# Reading a nanobody interface with a GAF domain-containing protein

The target is a GAF domain-containing protein from Rhizobiaceae, and the sequence shown may be one domain of it. Its binding site is mainly helical, formed by stretches near the two ends of the chain.

Target sequence: MFMHDRKPTLDDIARLVSVTTGPLDPAGAYRALDEIVAQRYGHKLFTLFRFIEKDMEIERLHSSNLDAYPLLGRKKKQDTVWGETVLDRGEVLISRNRDDIRNNFTDFATIFDLGIGGMINVPLIWNGSVIGSVNISHDEGRFTAADSGYLKMLAGIVAPVVAATFRPA

Starting nanobody: QVQLVESGGGLVQAGGSLRLSCAASGFTFSLLFMAWFRRAPGKEREFVAAILLKKDKTFYTDSVKGRFTISRDHAKNTVSLQMNSLRPEDTAVYYCATYSKSIDEEYWGQGTRVTVSA

A model of the two together, with the target as the first chain:
């Protein structure tokens, strides 16, 4: 028996591969990733942004809490620890506790109102460039560096779907 | 009979190389991916590398990127993990694995032991 609620499963990989290899369905791919993270780790908030580097803008493409974090189009990238670490450097950011969150994010008050005490933020990388971020929030200490490799892989499977959104309608 | 069989494990000094192989047999359906996981003594199983079989897209955990290479032989339905610049912390039992969505089942090999001495 190799399955745990915090352990990667083969079902996670198979599900994302299946939903990303069929007809293009961005909302379905984002929802699948959200649901996989919820099943394996739980979360209090899951969001996905694309990063429009030529304009230095970000746009939320998915949110597990549309009341708190709606999809309102493009906005300017802010020079936060999150923006620098994840979007500029393509590195995973882990906020262990609320002090880290206050240091790393400008919207920490909204984050705290949702009862969030910890976060992991994973770059979406396409052809060597950062094109977005997957942002996962839960209780203090929920995420560690041991989670980064698997979550980066899952994000990488979804990245081509995000990349497709950069094309004109 | 559906089976995944790993081979190529062994004892090697730090800085050395090993090549692991995973042979898949008995599958009546196309596989979507193959993955390598490892379990070090006293630790939880962790993801190492994966290959998506349609386009050969590869993924690696950070600690092995640049040192390990996953590849496949289309003709023999095998997947290999070339492990270079091995370190003592790579010591683990290595498992190959896949999943069948059509019958909703995981498939794991029995594992192959890799020991990297200082």
């Amino acid at each position: 028996m190799f399955m745990h609620d915090r352990k990667p499963t083969l079902d996670d990989i198979a599900r994302l591969v299946s939903v990303t290899t069929g007809p293009l369905d961005p909302a379905g791919a984002y929802r699948a990733l959200d649901e996989i993270v919820a099943q394996r780790y739980g979360h209090k908030l899951f969001t996905l942004f694309r990063f429009i580097e030529k304009d230095m803008e970000i746009e939320r493409l998915h949110s597990s809490n549309l009341d708190a974090y709606p999809l309102l189009g493009r906005k300017k990238k802010q020079d936060t620890v999150w923006g620098e670490t994840v979007l500029d450097r393509g590195e995973v950011l882990i906020s262990r506790n609320r002090d880290d969150i206050r240091n790393n994010f400008t919207d920490f008050a909204t984050i705290f109102d949702l009862g969030i005490g910890g976060m992991i933020n994973v770059p979406l990388i396409w052809n060597g460039s950062v094109i977005g971020s997957v942002n996962i929030s839960h209780d203090e200490g929920r995420f560690t560096a041991a989670d980064s490799g698997y979550l980066k892989m899952l994000a990488g499977i979804v990245a081509p779907v995000v990349a497709a959104t950069f094309r004109p309608a | 009979q559906v089976q995944l069989v790993e081979s190529g494990g062994g004892l090697v000094q730090a800085g050395g190389s090993l090549r692991l192989s995973c042979a898949a047999s008995g599958f009546t359906f196309s596989l979507l991916f193959m993955a390598w996981f490892r379990r070090a003594p006293g630790k939880e199983r962790e993801f190492v590398a994966a290959i998506l079989l349609k386009k050969d897209k590869t993924f690696y955990t950070d600690s092995v990127k640049g040192r390990f290479t996953i590849s496949r032989d289309h003709a023999k339905n095998t997947v290999s993990l070339q492990m270079n610049s091995l370190r003592p912390e790579d010591t683990a039992v290595y498992y190959c694995a896949t999943y069948s969505k059509s019958i909703d089942e995981e498939y794991w090999g029995q594992g192959t032991r890799v020991t990297v001495s200082a």

All structures and outcomes here come from computation, not experiment. Numbering is sequential along each chain, with no antibody scheme. Each step makes substitutions in the reference, the best binder so far, and is compared with it.

## 1. L52W

Q: Binder L52, in CDR2, rests against target V17. Does L52W do anything to predicted binding?

A: Yes, it is predicted to weaken it, so the starting design remains the reference. The variant has no reliable pose. Tryptophan may be too bulky for the space beside V17.

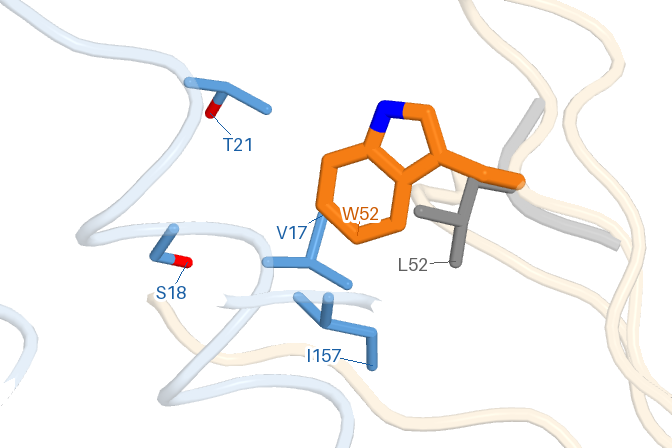
L52W overlaid on the reference pose, with the old side chain gray, the new one orange and target V17, S18, T21 and I157 blue. Throughout, dashed lines are the polar contacts of just the one model drawn; the discussion ignores those that don't recur across predictions.

## 2. F33Y, K101S and Y107M

Q: Binder F33 contacts target L10, I13 and A14, binder K101 meets target S18, and binder Y107 grazes L10. Gain, loss or no change from F33Y, K101S and Y107M?

A: A predicted loss, and none is kept. The binder cannot be placed with confidence, and this step alone cannot apportion the blame.

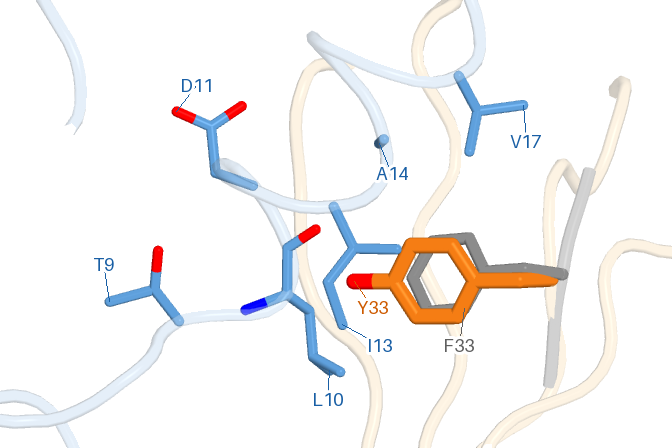
F33Y overlaid on the reference pose, near target L10, I13 and A14.

## 3. F33W, F59Y and K101W

Q: Binder F33 covers target L10, I13 and A14; binder F59 lies on target M153, G156 and I157; binder K101 touches target S18. How would F33W, F59Y and K101W change the interaction?

A: They would be expected to weaken it, and are dropped. No dependable pose emerges. All three add bulk, so crowding is plausible.

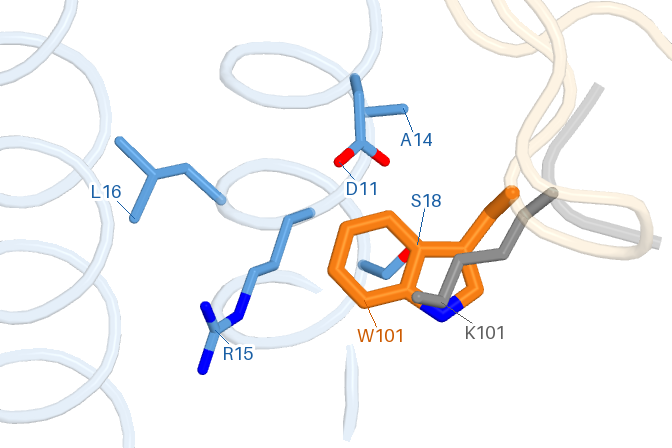
K101W overlaid on the reference pose, near target A14, R15 and S18.

## 4. K101S

Q: Binder K101, in CDR3, leans on target S18. Does predicted binding go down after K101S alone?

A: Yes, predicted binding goes down, and lysine stays. The new contacts are uncertain, but serine is probably too short to reach S18.

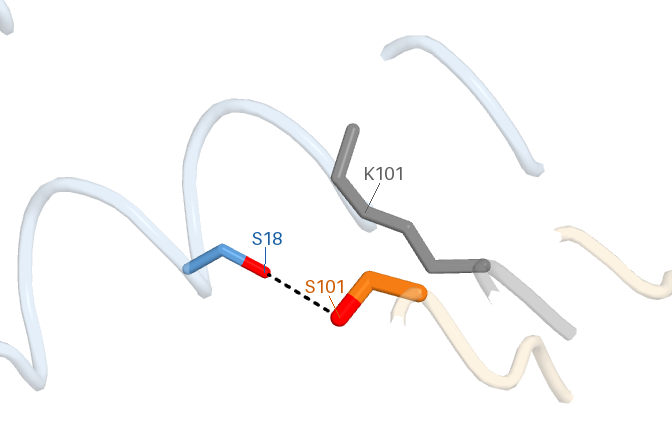
K101S beside target S18.

## 5. L32S

Q: Binder L32, in CDR1, touches target V17. Does L32S make the binder less effective in the model?

A: Yes, it is modelled as less effective and set aside. Its placement is unresolved. A small polar serine likely gives up leucine's hydrophobic contact with the valine.

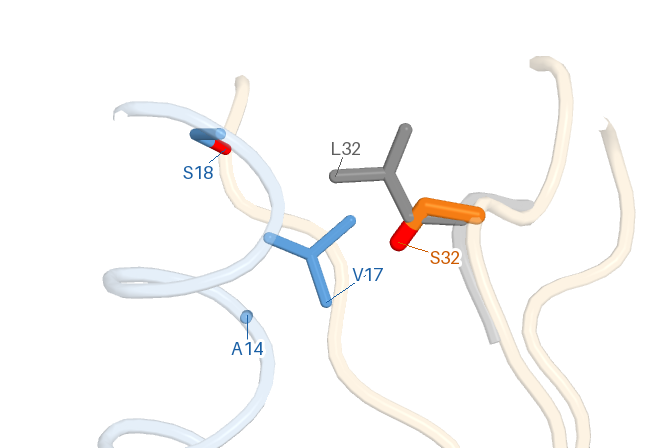
L32S overlaid on the reference pose, with target A14, V17 and S18.

## 6. L32D

Q: Starting again from binder L32 against target V17, does L32D affect predicted binding?

A: Yes, predicted binding weakens, so leucine remains. There is no trustworthy pose, but burying a carboxylate against valine would probably cost hydration without supplying a polar partner.

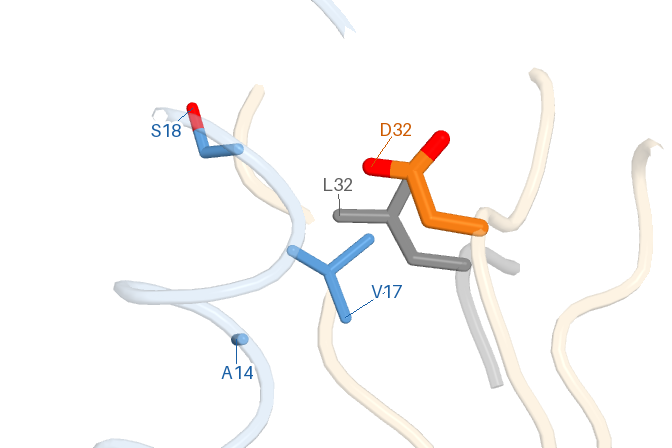
L32D near target A14, V17 and S18.

## 7. F33V

Q: The ring of binder F33, in CDR1, sits on target L10, I13 and A14. Gain, loss or no change from F33V?

A: A computed loss, leaving the reference unchanged. The model settles on no clear arrangement. Valine is hydrophobic but may be too short to span these neighbouring helical turns.

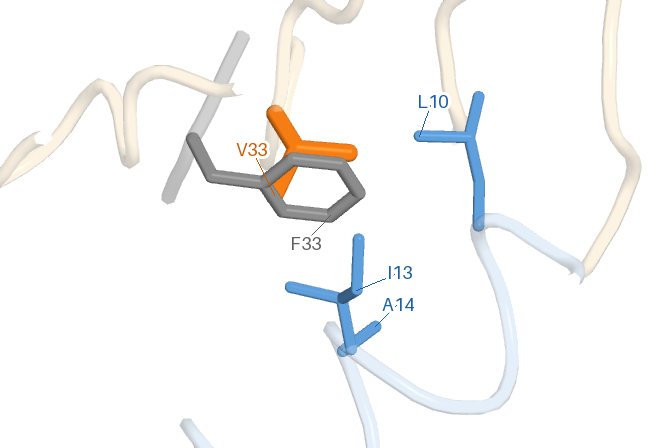
F33V with target L10, I13 and A14.

## 8. F33Y

Q: Binder F33 faces the nonpolar patch of target L10, I13 and A14. How would F33Y alone change the interaction?

A: It is predicted to weaken it, so phenylalanine stays. The pose is uncertain. Tyrosine adds only a hydroxyl, which suggests that the patch lacks either room or a hydrogen-bond partner for it.

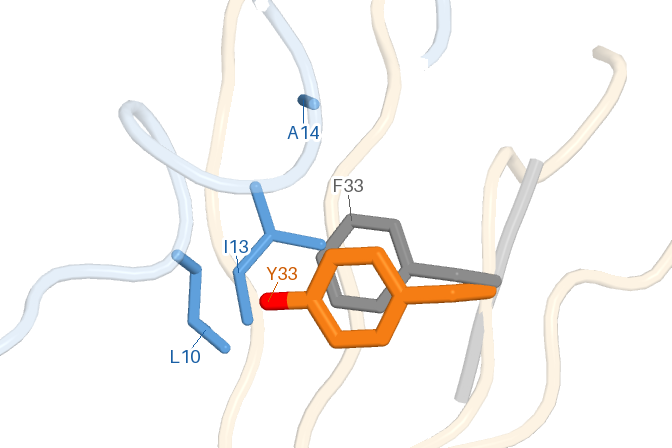
F33Y overlaid on the reference pose, with target L10, I13 and A14.

## 9. K57R

Q: Binder K57, in CDR2, makes no consistent contact with the target. Does predicted binding fall after K57R?

A: No, predicted binding rises greatly, and this variant becomes the reference. R57 lies against target W126 and P160 and hydrogen-bonds to the backbone of target G156, while binder F37 loses contact with target P8. Since the charge is unchanged, the gain likely comes from arginine's reach and its flat guanidinium group, which can both pack against rings and donate hydrogen bonds.

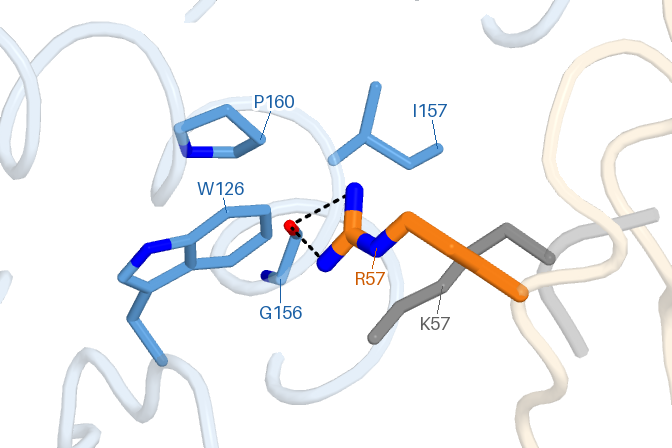
K57R with target W126, G156, I157 and P160.

## 10. F33G

Q: Binder F33 covers target L10, I13 and A14. Does F33G leave the binder less effective in the model?

A: Yes, it is predicted to be far less effective and is discarded. No convincing pose is found. Removing the side chain probably leaves the hydrophobic patch uncovered and may loosen CDR1.

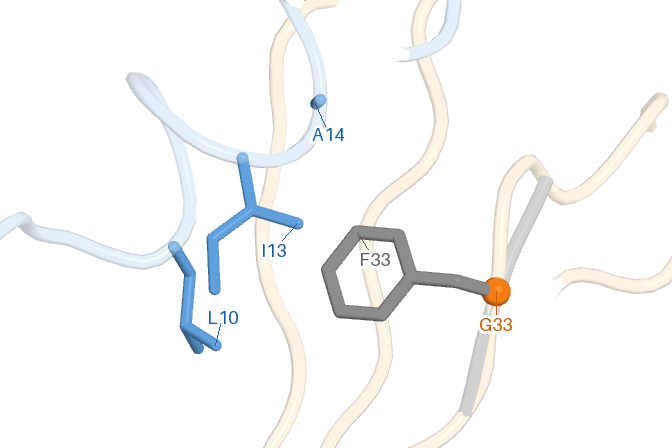
F33G overlaid on the reference pose, beside target L10, I13 and A14.

## 11. F33L, L52Y and E106Q

Q: Binder F33 contacts target L10, I13 and A14, binder L52 meets target V17, and binder E106 touches L10. Do F33L, L52Y and E106Q do anything to predicted binding?

A: Yes, predicted binding weakens sharply, and none is carried forward. The contacts cannot be read reliably. Losing the ring at 33 or crowding position 52 could contribute, but the effects are not separated.

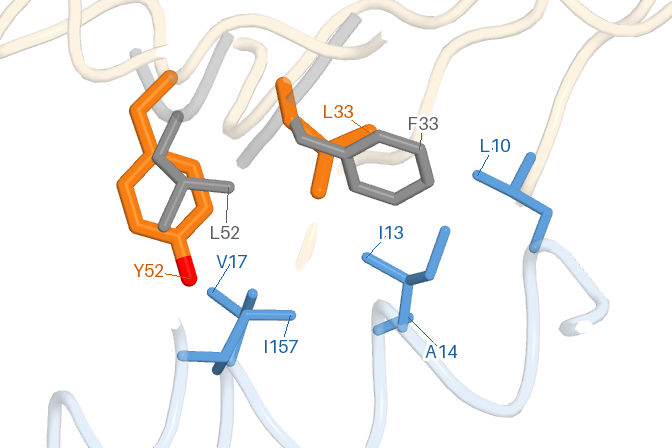
F33L and L52Y with target L10, I13, A14, V17 and I157.

## 12. K55D, D104Q and E106G

Q: Binder K55 has no stable target contact, binder D104 sits near the similarly charged target D11, and binder E106 rests on target L10. Gain, loss or no change from K55D, D104Q and E106G?

A: A large predicted gain, and all three join K57R in the reference. D55 and Q104 make no lasting contact, and G106 only brushes L10. Elsewhere, binder L32 reaches target A14, binder F37 regains target P8, and binder K54 hydrogen-bonds to the backbone of target T21.

Removing acidic side chains from CDR3 may relieve repulsion from D11 and let the binder settle closer, though no single substitution can take the credit.

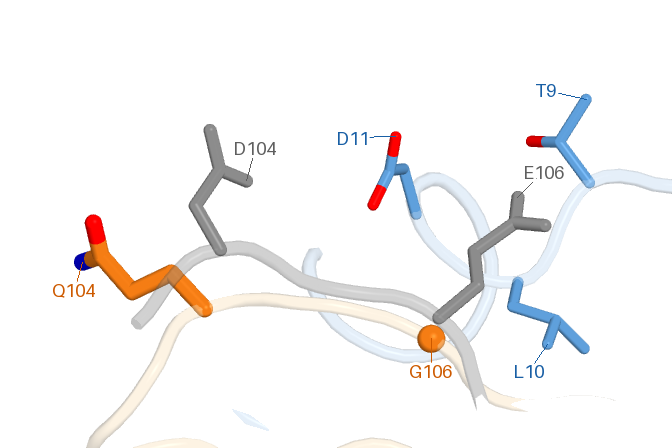
E106G and D104Q near target T9, L10 and D11.

## 13. G106Y

Q: Binder G106, in CDR3, makes only glancing contact with target L10. How would G106Y change the interaction?

A: It is expected to weaken it greatly, so glycine stays. Y106 contacts target R6, L10, D11 and A14 and hydrogen-bonds to D11, while binder F37 trades target P8 for T9. However, binder L32 loses A14 and binder Y99 loses L10. The large ring seems to make its contacts by displacing better-fitting ones.

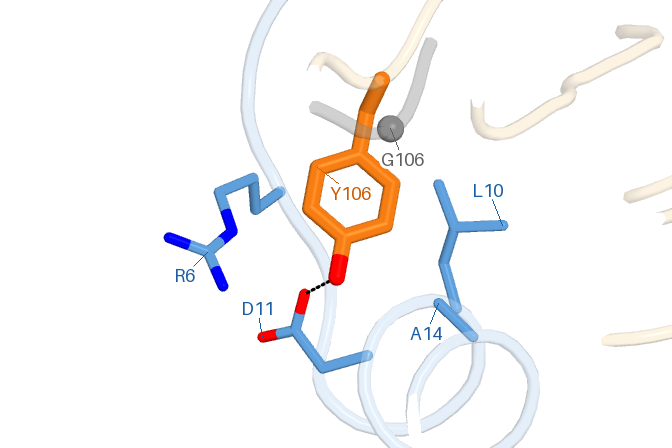
G106Y with target R6, L10, D11 and A14.

## 14. L52V

Q: Binder L52 now only skims target V17 and I157. Does predicted binding drop after L52V?

A: Yes, predicted binding drops, and leucine is retained. V52 packs against V17, but binder K54 loses its packing on target T21. Binder R57 gives up target W126 and its hydrogen bond to G156, bonding instead to target T20 and the I157 backbone. The shorter, branched valine may shift CDR2 into a less favorable position.

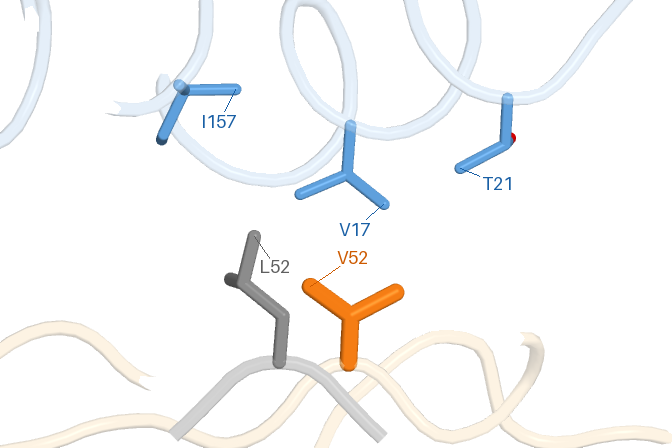
L52V with target V17, T21 and I157.

## 15. L32F

Q: Binder L32 lies against target A14 and V17. Does L32F render the binder less effective in the model?

A: Yes, it is computed to be less effective, and the reference stands. F32 keeps those contacts and adds target S18, while binder L52 gains packing on target I157. The contacts do not explain the loss.

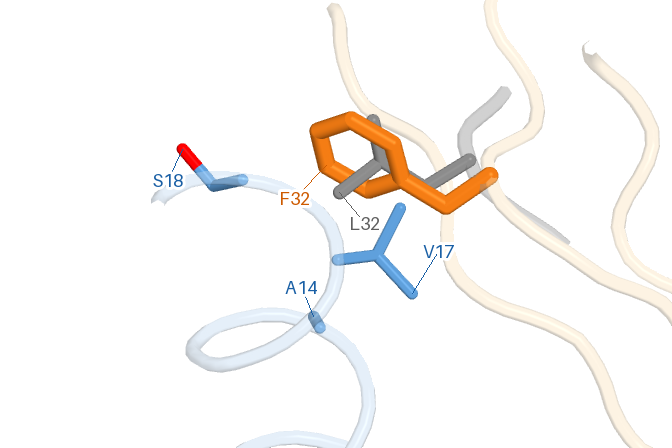
L32F beside target A14, V17 and S18.

## 16. F33L, T98H and Y99M

Q: Binder F33 covers target L10, I13 and A14, and binder T98 grazes L10. Binder Y99 contacts target L10, D11 and A14 and hydrogen-bonds to D11. Do F33L, T98H and Y99M alter predicted binding?

A: Yes, predicted binding is much weaker, and none is kept. The pose is unreliable. Losing aromatic packing and the tyrosine hydroxyl may matter, but the individual effects are unknown.

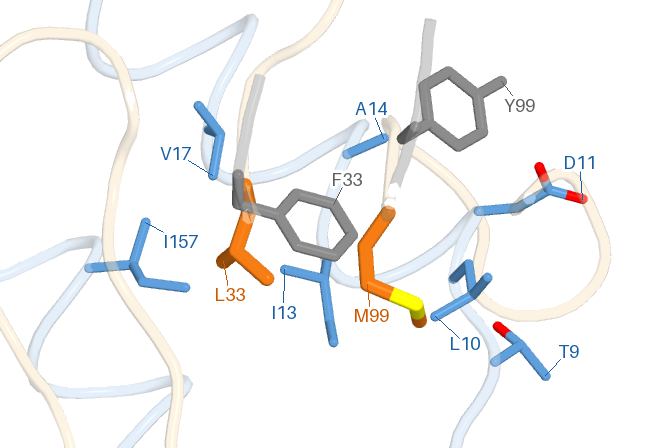
Y99M and F33L overlaid on the reference pose, near target L10, D11, I13 and A14.

## What this target wants from a binder

The best design comes from step 12. It carries K55D, K57R, D104Q and E106G and is predicted to bind far better than the start.

Final nanobody: QVQLVESGGGLVQAGGSLRLSCAASGFTFSLLFMAWFRRAPGKEREFVAAILLKDDRTFYTDSVKGRFTISRDHAKNTVSLQMNSLRPEDTAVYYCATYSKSIQEGYWGQGTRVTVSA

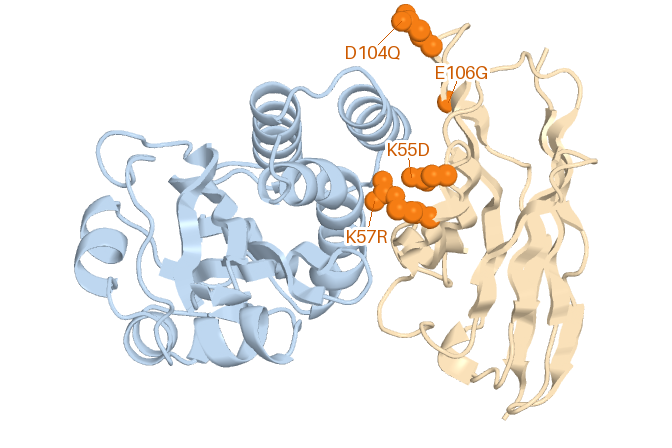
The final complex, with the target pale blue, the binder pale orange and side chains that differ from the start as orange spheres.

The predictions favor closely fitted hydrophobic cover for the target helix bearing L10, I13, A14 and V17. On the binder, that means phenylalanine at 33 and leucine at 32 and 52, where both smaller and larger replacements fare worse. Binder F37, A97, Y99 and W108 surround target L10, with Y99 also hydrogen-bonding to target D11.

On the other helical stretch, binder F47 and F59 cover the surface around target M153, and binder D62 forms a salt bridge with target K152, although none is tested alone. The clearest single predicted gain is arginine at binder 57, which reaches target W126, P160 and the G156 backbone.

The predictions also favor lysine over serine at binder 101, and D55, neutral Q104 and small G106 as a set. They argue against a bulky ring at 106, small polar residues at 32 and, more tentatively, negative charge near target D11. Added contacts alone are no reason to keep a substitution, especially when they displace existing ones.